A nanobody against a Burkholderia multivorans transcriptional regulator

A lysine stands out at this site on a transcriptional regulator from Burkholderia multivorans: it is the only basic side chain on a largely helical surface of leucines, isoleucines and small or polar residues. The binder is a nanobody, numbered sequentially along its chain. None of these designs has been made or assayed, so all structures and outcomes are predictions.

Target sequence, possibly a single domain: MDILTYLSIRNTPQADFAKALGVSQGLVCQWIKKRRPVAADRCVSIERVTGGAVGRRDLRPDDWHLIWPELAEPAKEGA

Starting nanobody: EVQLVESGGGLVQPGGSLRLSCTASGMISSINIMGWYRQAPGNQRELAATISSGGNPYYADSVKGRFTISRDKNTVYLQMNSLKPEDTAVYYCHLFTLSDSDYLTQYWGQGTQVTVSS

Co-folded model of the target and the binder:
């Protein structure tokens, strides 16, 4: 699920989400507005903090396969 | 000021269908989540379904496959099929959105009763 859906369902304050990630509330807002892509290391942190509910594919829908090709393909084909 | 107007509740027999609708009026961010929560007597309010402004739905396990959420701009619909007595609850429309100050805020409808009884 995306960040906005996660926060809605979990009733998690934006400030608490930002604090758990060590980022500003403003950066969380920029991610929700899609004004800034979520950096690859932040994607991993968000996935961990949300227990996998918000995954790397959800955060980078247009290019996750370029960043983490192992998520898309069987190991036998990409080698 | 944001207002939520719900309709479509009622009494239906098991296996029947109902369609709920909810329209959000007022100044609303284009980035939002709309959906329904439900509350049966003696229970806590629980998620039924949500849909983002981008059209991405999410369903609680208890309704998956039976309920379909859809939206047209600021109007959200819940098609409820194969209704069961355990679906009996007050259904509340929910809007989760950014304020003008870039803070998340939420609004609730007044609730509409859905009763599934033989």
């Amino acid at each position: 699920m995306d960040i906005l859906t996660y926060l809605s369902i979990r009733n998690t304050p934006q400030a608490d989400f930002a604090k758990a990630l060590g980022v500003s509330q403003g950066l969380v807002c920029q991610w929700i507005k899609k004004r800034r892509p979520v950096a690859a290391d932040r994607c991993v942190s968000i996935e961990r903090v949300t227990g996998g509910a918000v995954g790397r594919r959800d955060l980078r829908p247009d290019d996750w396969h370029l960043i983490w090709p192992e998520l898309a393909e069987p190991a036998k084909e990409g080698a | 000021e944001v207002q939520l107007v719900e309709s479509g509740g009622g009494l239906v027999q098991p296996g029947g269908s109902l369609r709920l609708s909810c329209t959000a009026s007022g100044m609303i961010s284009s980035i939002n989540i709309m959906g329904w929560y439900r509350q049966a007597p003696g229970n806590q309010r629980e998620l039924a379904a949500t849909i983002s402004s981008g059209g991405n739905p999410y369903y609680a396990d208890s309704v998956k496959g039976r309920f379909t959420i859809s939206r047209d701009k600021n109007t959200v619909y819940l098609q409820m099929n194969s209704l069961k007595p355990e679906d009996t609850a007050v259904y509340y429309c929910h809007l989760f959105t950014l304020s003008d100050s870039d803070y998340l805020t939420q609004y609730w409808g007044q609730g509409t009763q859905v009763t599934v009884s033989s």

The first trial makes T50S and Y58N in CDR2, where Thr50 grazes the target's Thr5 and Ile9, and Tyr58 lies against its Met1 and Ile9. The variant ranks lower than the starting design, and no reliable pose emerges. Losing the aromatic cover over those hydrophobic residues is a plausible cause, though the two mutations cannot be separated.

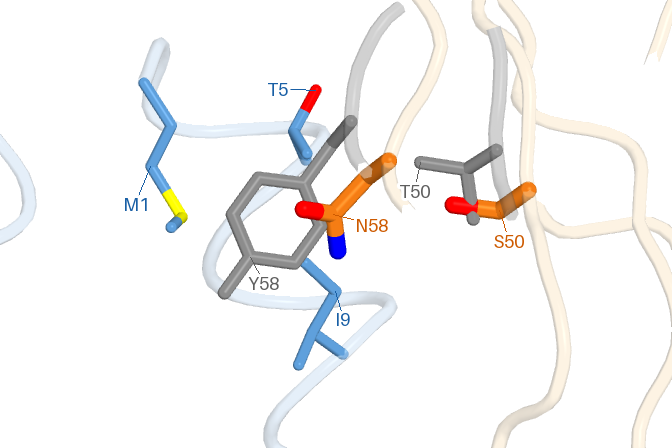
Y58N and T50S near the target's Met1, Thr5 and Ile9, with old side chains gray, new ones orange and target residues blue. These views use one predicted model apiece and draw its polar contacts as dashes; the text follows the consensus of the predictions, so the two can differ.

Next come I33V in CDR1 and S52N in CDR2. The binder's Ile33 rests on the target's Leu4, Thr5 and Ser8, while Ser52 has no consistent partner. The modelled interaction gets stronger, and this becomes the running best. Val33 keeps Leu4 and Thr5, Asn52 hydrogen bonds to the target's Asp2, and the binder's Ile31 picks up the target's Ile32. The longer amide probably reaches a carboxylate that serine cannot.

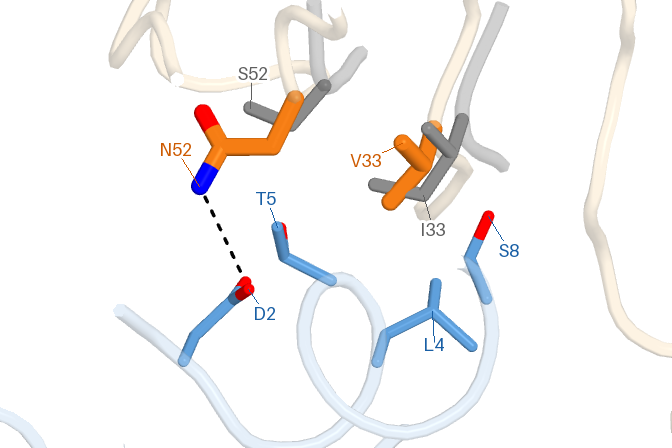
I33V and S52N with the target's Asp2, Leu4, Thr5 and Ser8.

F96W and L98I alter CDR3, where Phe96 covers the target's Leu4, Leu7 and Ser8, and Leu98 meets its Ile32 and Lys33. The pair scores below the running best. Ile98 keeps the same partners, but Trp96 loses Leu7, suggesting that the larger ring fits poorly against the helix.

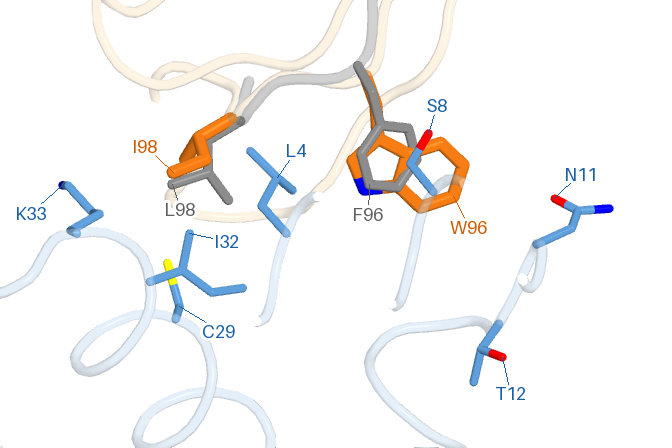
F96W and L98I with the target's Leu4, Ser8, Ile32 and Lys33.

Further along CDR3 are D102G and L104I. Asp102 touches the target's Cys29 and forms a salt bridge with its Lys33; Leu104 contacts its Leu7, Gln14 and Ile32. The ranking hardly moves, and the running best stays. Both new residues only brush the target, and the binder's Ile31 loses Ile32. A new backbone hydrogen bond from the binder's Asp100 to Lys33 may compensate.

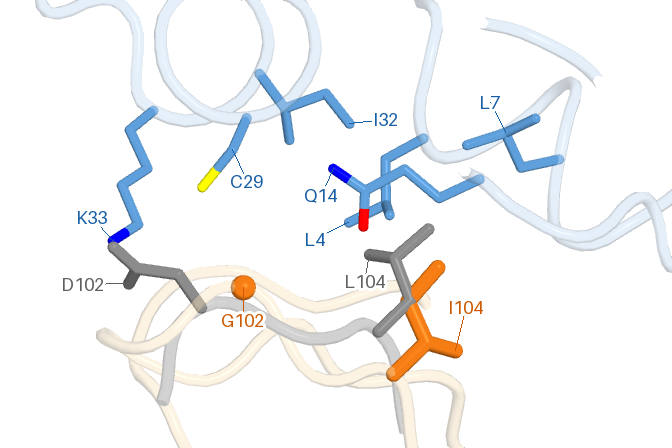
D102G and L104I near the target's Leu7, Gln14, Cys29 and Lys33.

V33I is then paired with L98I, replacing the valine on the target's Leu4 and Thr5 and the leucine on its Ile32 and Lys33. This scores level with the running best and is not kept. Ile33 regains Ser8, Ile98 trades Ile32 for Cys29, and the backbone of the binder's Asp102 bonds to the target's Gln14. Both isoleucines seem acceptable, which points indirectly to Asn52 for the earlier gain and Trp96 for the earlier loss.

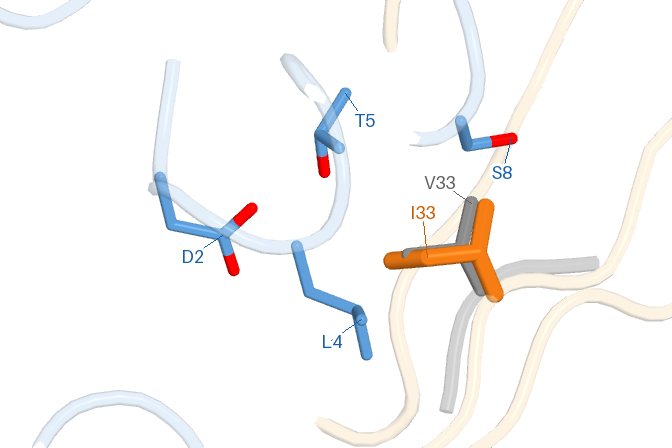
V33I beside the target's Leu4, Thr5 and Ser8.

N32K in CDR1 and H94Y in CDR3 replace residues that only skim the target's Leu4 and Ser8, respectively. The variant ranks far lower and has no dependable pose. Such light contacts do not explain the drop, though longer side chains might crowd the interface.

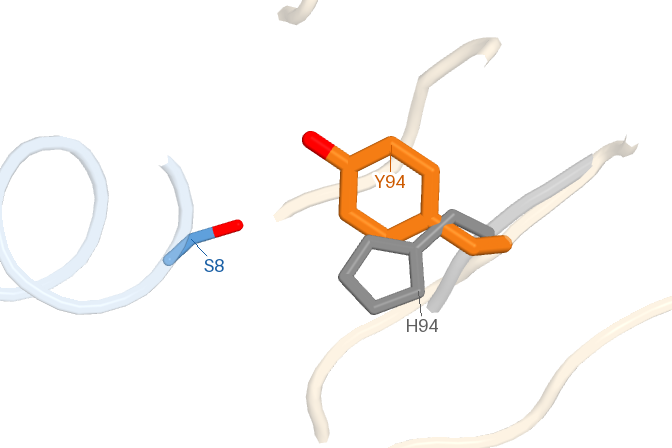
H94Y near the target's Ser8, with the variant laid onto the earlier pose.

With I31Y and F96H, the mutations fall on an isoleucine touching the target's Ile32 and Lys33 and the phenylalanine over its Leu4, Leu7 and Ser8. The score is about the same, so neither is adopted. Tyr31 keeps both partners, while His96 leaves the leucines and hydrogen bonds to Ser8. The binder's Leu104 now reaches Leu4 and its Gln106 bonds to the target's Asn11, perhaps offsetting the lost packing.

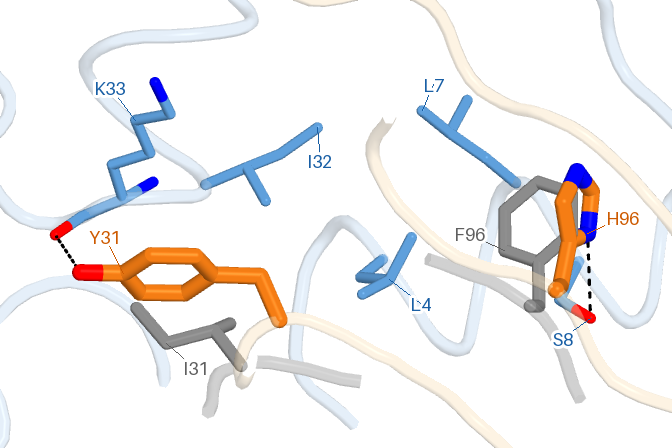
I31Y and F96H with the target's Leu4, Leu7, Ser8, Ile32 and Lys33.

F96H returns with L104S, taking the phenylalanine off that same helix and the leucine off the target's Leu7, Gln14 and Ile32. It ranks alongside the running best without displacing it. Here His96 keeps the phenylalanine's partners and bonds to Ser8, while Ser104 hydrogen bonds to Gln14, including through the backbone. Polar contacts apparently can stand in for some hydrophobic ones.

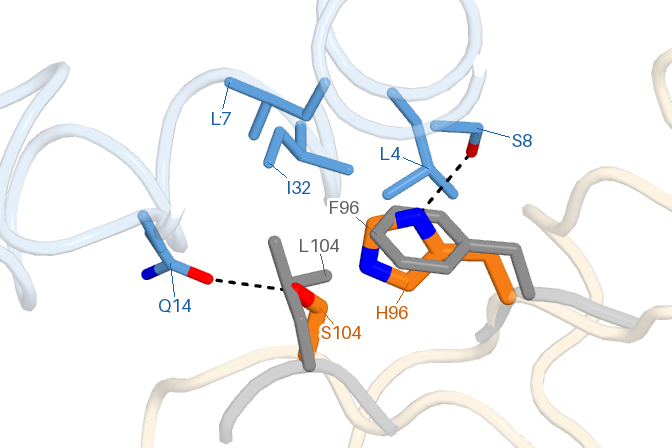
F96H and L104S with the target's Leu4, Leu7, Ser8, Gln14 and Ile32.

V33S and F96N put small polar groups where valine and phenylalanine cover the target's Leu4, Thr5, Leu7 and Ser8. The modelled interaction gets much weaker. No convincing pose remains, plausibly because the leucines lose nonpolar cover from both sides.

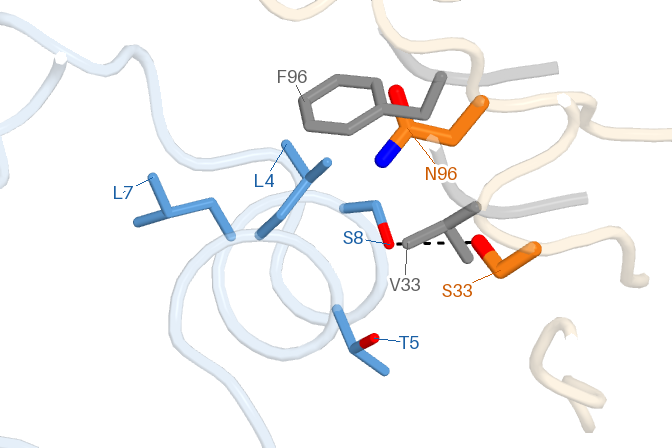
V33S and F96N near the target's Leu4, Thr5, Leu7 and Ser8.

The next trial makes T97L and L98H in CDR3. Thr97 has no lasting target contact, and Leu98 sits on the target's Ile32 and Lys33. The variant scores above the running best and takes its place. His98 retains those partners, adds Cys29 and hydrogen bonds to Gln14, as suits a ring that can both pack and bond. Leu97 stays off the target but could contribute through the loop's shape.

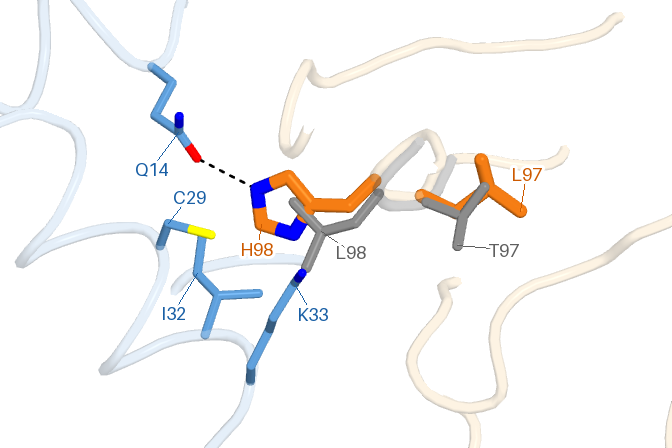
T97L and L98H with the target's Gln14, Cys29, Ile32 and Lys33.

D102E and L104P follow. Asp102 now has a backbone bond to the target's Gln14 as well as its Cys29 contact and Lys33 salt bridge, and Leu104 leans on Leu7 and Gln14. The design ranks lower. Glu102 touches the target's Gln25 instead, Pro104 makes no regular contact, and the binder's Asp100 takes over the salt bridge. The loop seems to rearrange, whether from glutamate's length or proline's constrained backbone.

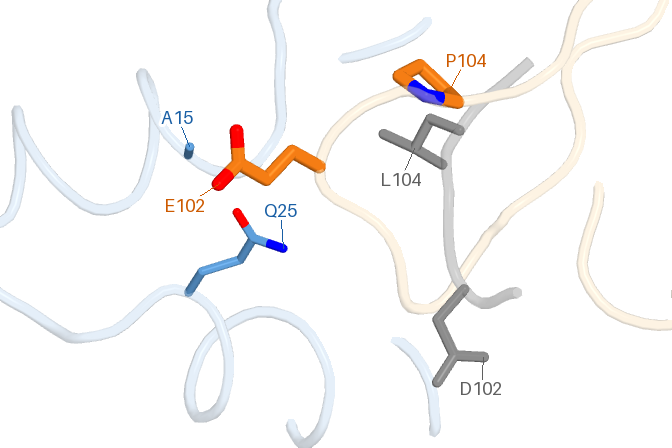
D102E and L104P near the target's Ala15 and Gln25, with the old binder laid onto the new pose.

N32E joins D102E, changing the asparagine that grazes the target's Leu4 and the aspartate held by its Gln14, Cys29 and Lys33. This scores far below the running best, with no trustworthy pose. Keeping the charge at 102 does not protect the design, although a new charge beside Leu4 could equally be responsible.

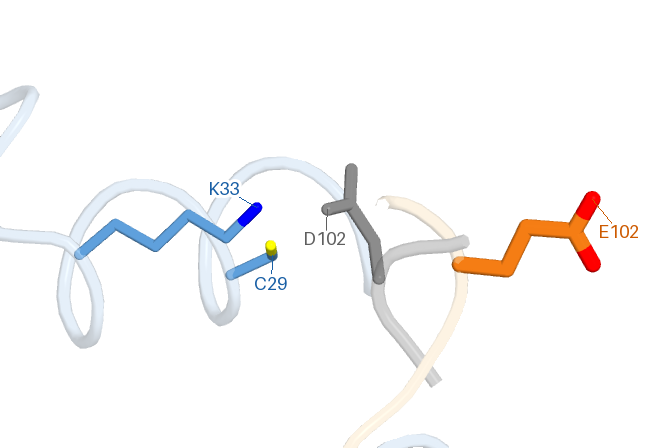
D102E near the target's Cys29 and Lys33, with the variant laid onto the earlier pose.

V33S and N52R replace the valine on the target's Leu4 and Thr5 and the asparagine bonded to its Asp2. The modelled interaction weakens sharply and the pose becomes uncertain. Arginine could in principle pair with Asp2, but it may be too long, or the loss of valine's packing may dominate.

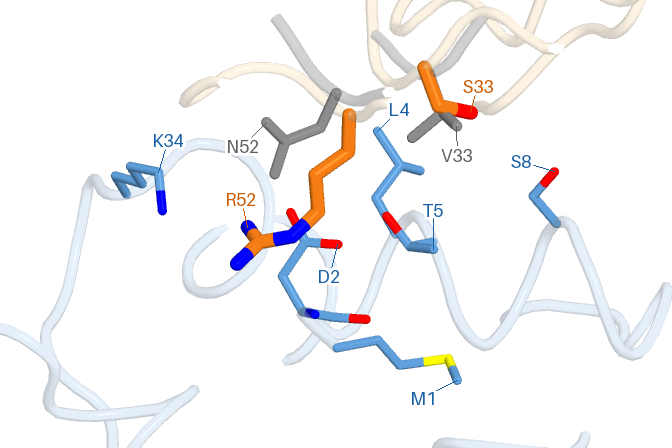
V33S and N52R near the target's Asp2, Leu4 and Thr5, with the variant laid onto the earlier pose.

I31Y is combined with H98L. Ile31 now touches only the target's Lys33, while His98 spans its Gln14, Cys29, Ile32 and Lys33. The ranking is essentially unchanged, and the running best stands. Tyr31 and Leu98 both lie on Ile32 and Lys33. Either the tyrosine makes up for the lost Gln14 bond, or histidine matters less than its contacts suggest.

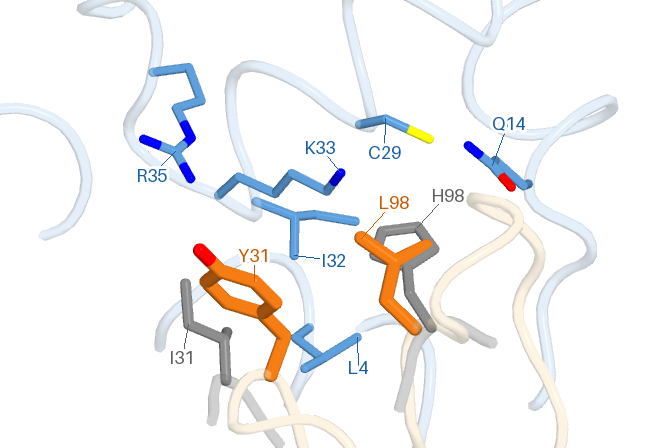
I31Y and H98L with the target's Gln14, Cys29, Ile32 and Lys33.

V33M and D102Q lengthen the valine facing the target's Leu4 and Thr5 and neutralize the aspartate paired with its Lys33. The result ranks far lower, without a settled pose. Since glycine at 102 was tolerated earlier, bulk at either position seems likelier than lost charge alone.

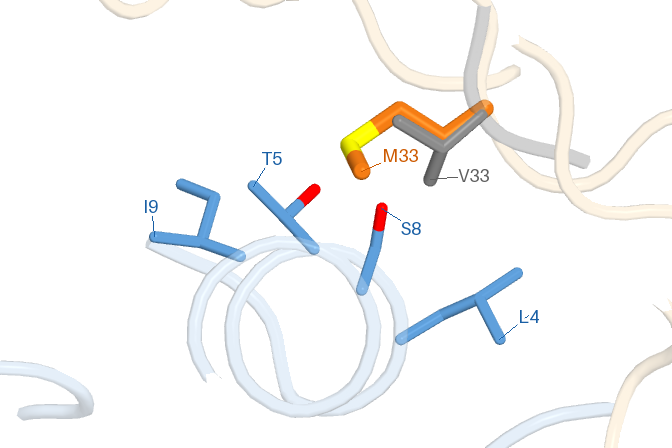
V33M near the target's Leu4, Thr5, Ser8 and Ile9, with the variant laid onto the earlier pose.

V33T and Y58V act on the valine over the target's Leu4 and Thr5 and the tyrosine over its Met1 and Ile9. The score falls far below the running best, and the binder cannot be placed reliably. Threonine makes one contact more polar and valine shrinks the other, so both probably erode hydrophobic packing.

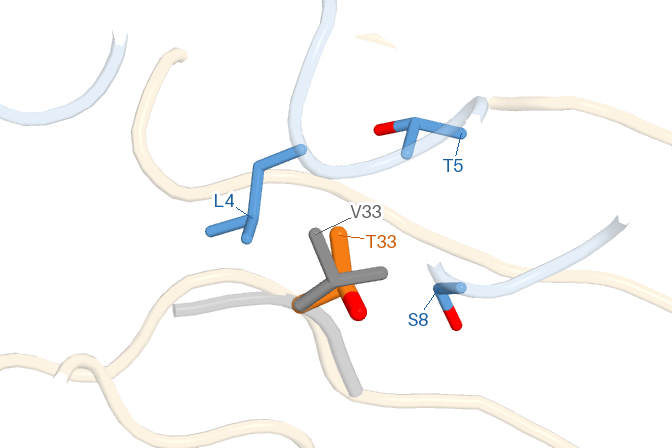
V33T near the target's Leu4, Thr5 and Ser8, with the variant laid onto the earlier pose.

F96V and D102F remove the ring on the target's Leu4, Leu7 and Ser8 and put one where aspartate meets its Gln14, Cys29 and Lys33. The modelled interaction is far weaker, with no credible pose. Valine may be too short to cover the helix, and phenylalanine too large for the aspartate's place.

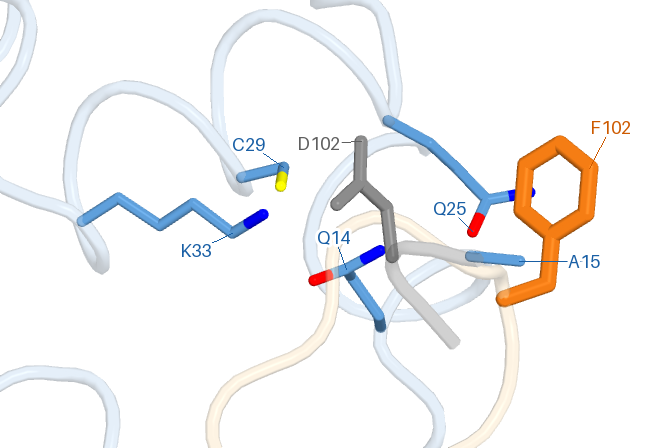
D102F near the target's Gln14, Cys29 and Lys33, with the variant laid onto the earlier pose.

S99D and Y103Q change CDR3 residues that have no persistent contact with the target. The variant ranks higher and becomes the running best. Asp99 still has no partner and Gln103 only brushes the target's Gln14 and Gln25, so contacts do not explain the gain; loop conformation or charge may contribute.

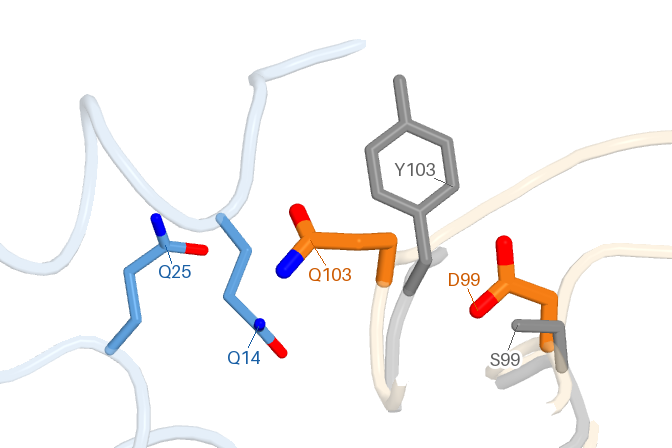
S99D and Y103Q near the target's Gln14 and Gln25.

That design is the overall best, carrying I33V, S52N, T97L, L98H, S99D and Y103Q. It ranks far above the start, and its predicted interface is confident.

Final nanobody: EVQLVESGGGLVQPGGSLRLSCTASGMISSINVMGWYRQAPGNQRELAATINSGGNPYYADSVKGRFTISRDKNTVYLQMNSLKPEDTAVYYCHLFLHDDSDQLTQYWGQGTQVTVSS

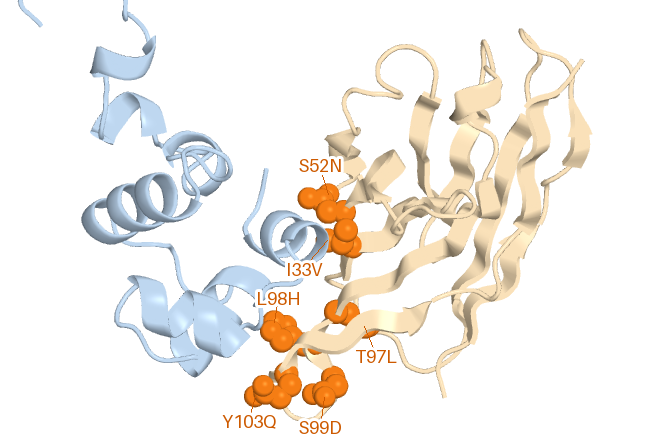
The final complex, with the target pale blue, the binder pale orange and side chains that differ from the start as orange spheres.

The predictions favor hydrophobic cover for the target's N-terminal helix: valine or isoleucine at binder position 33 over Leu4 and Thr5, phenylalanine or histidine at 96 over Leu4, Leu7 and Ser8, and the binder's Tyr58 and framework Leu47 against Ile9. At the edge, the binder's Asn52 supplies a hydrogen bond to the target's Asp2.

Around the target's Gln14, Cys29, Ile32 and Lys33, they favor mixed packing and polar contacts, with isoleucine or tyrosine at binder position 31, histidine or an aliphatic residue at 98, a compact aspartate at 102 and leucine at 104, where isoleucine and serine are also tolerated. Best avoided are polar or long side chains at 33, small ones at 58 or 96, tryptophan at 96, anything larger than aspartate at 102, proline at 104 and long charged residues at 32. Every trial changed a pair of positions, so these preferences remain inferences.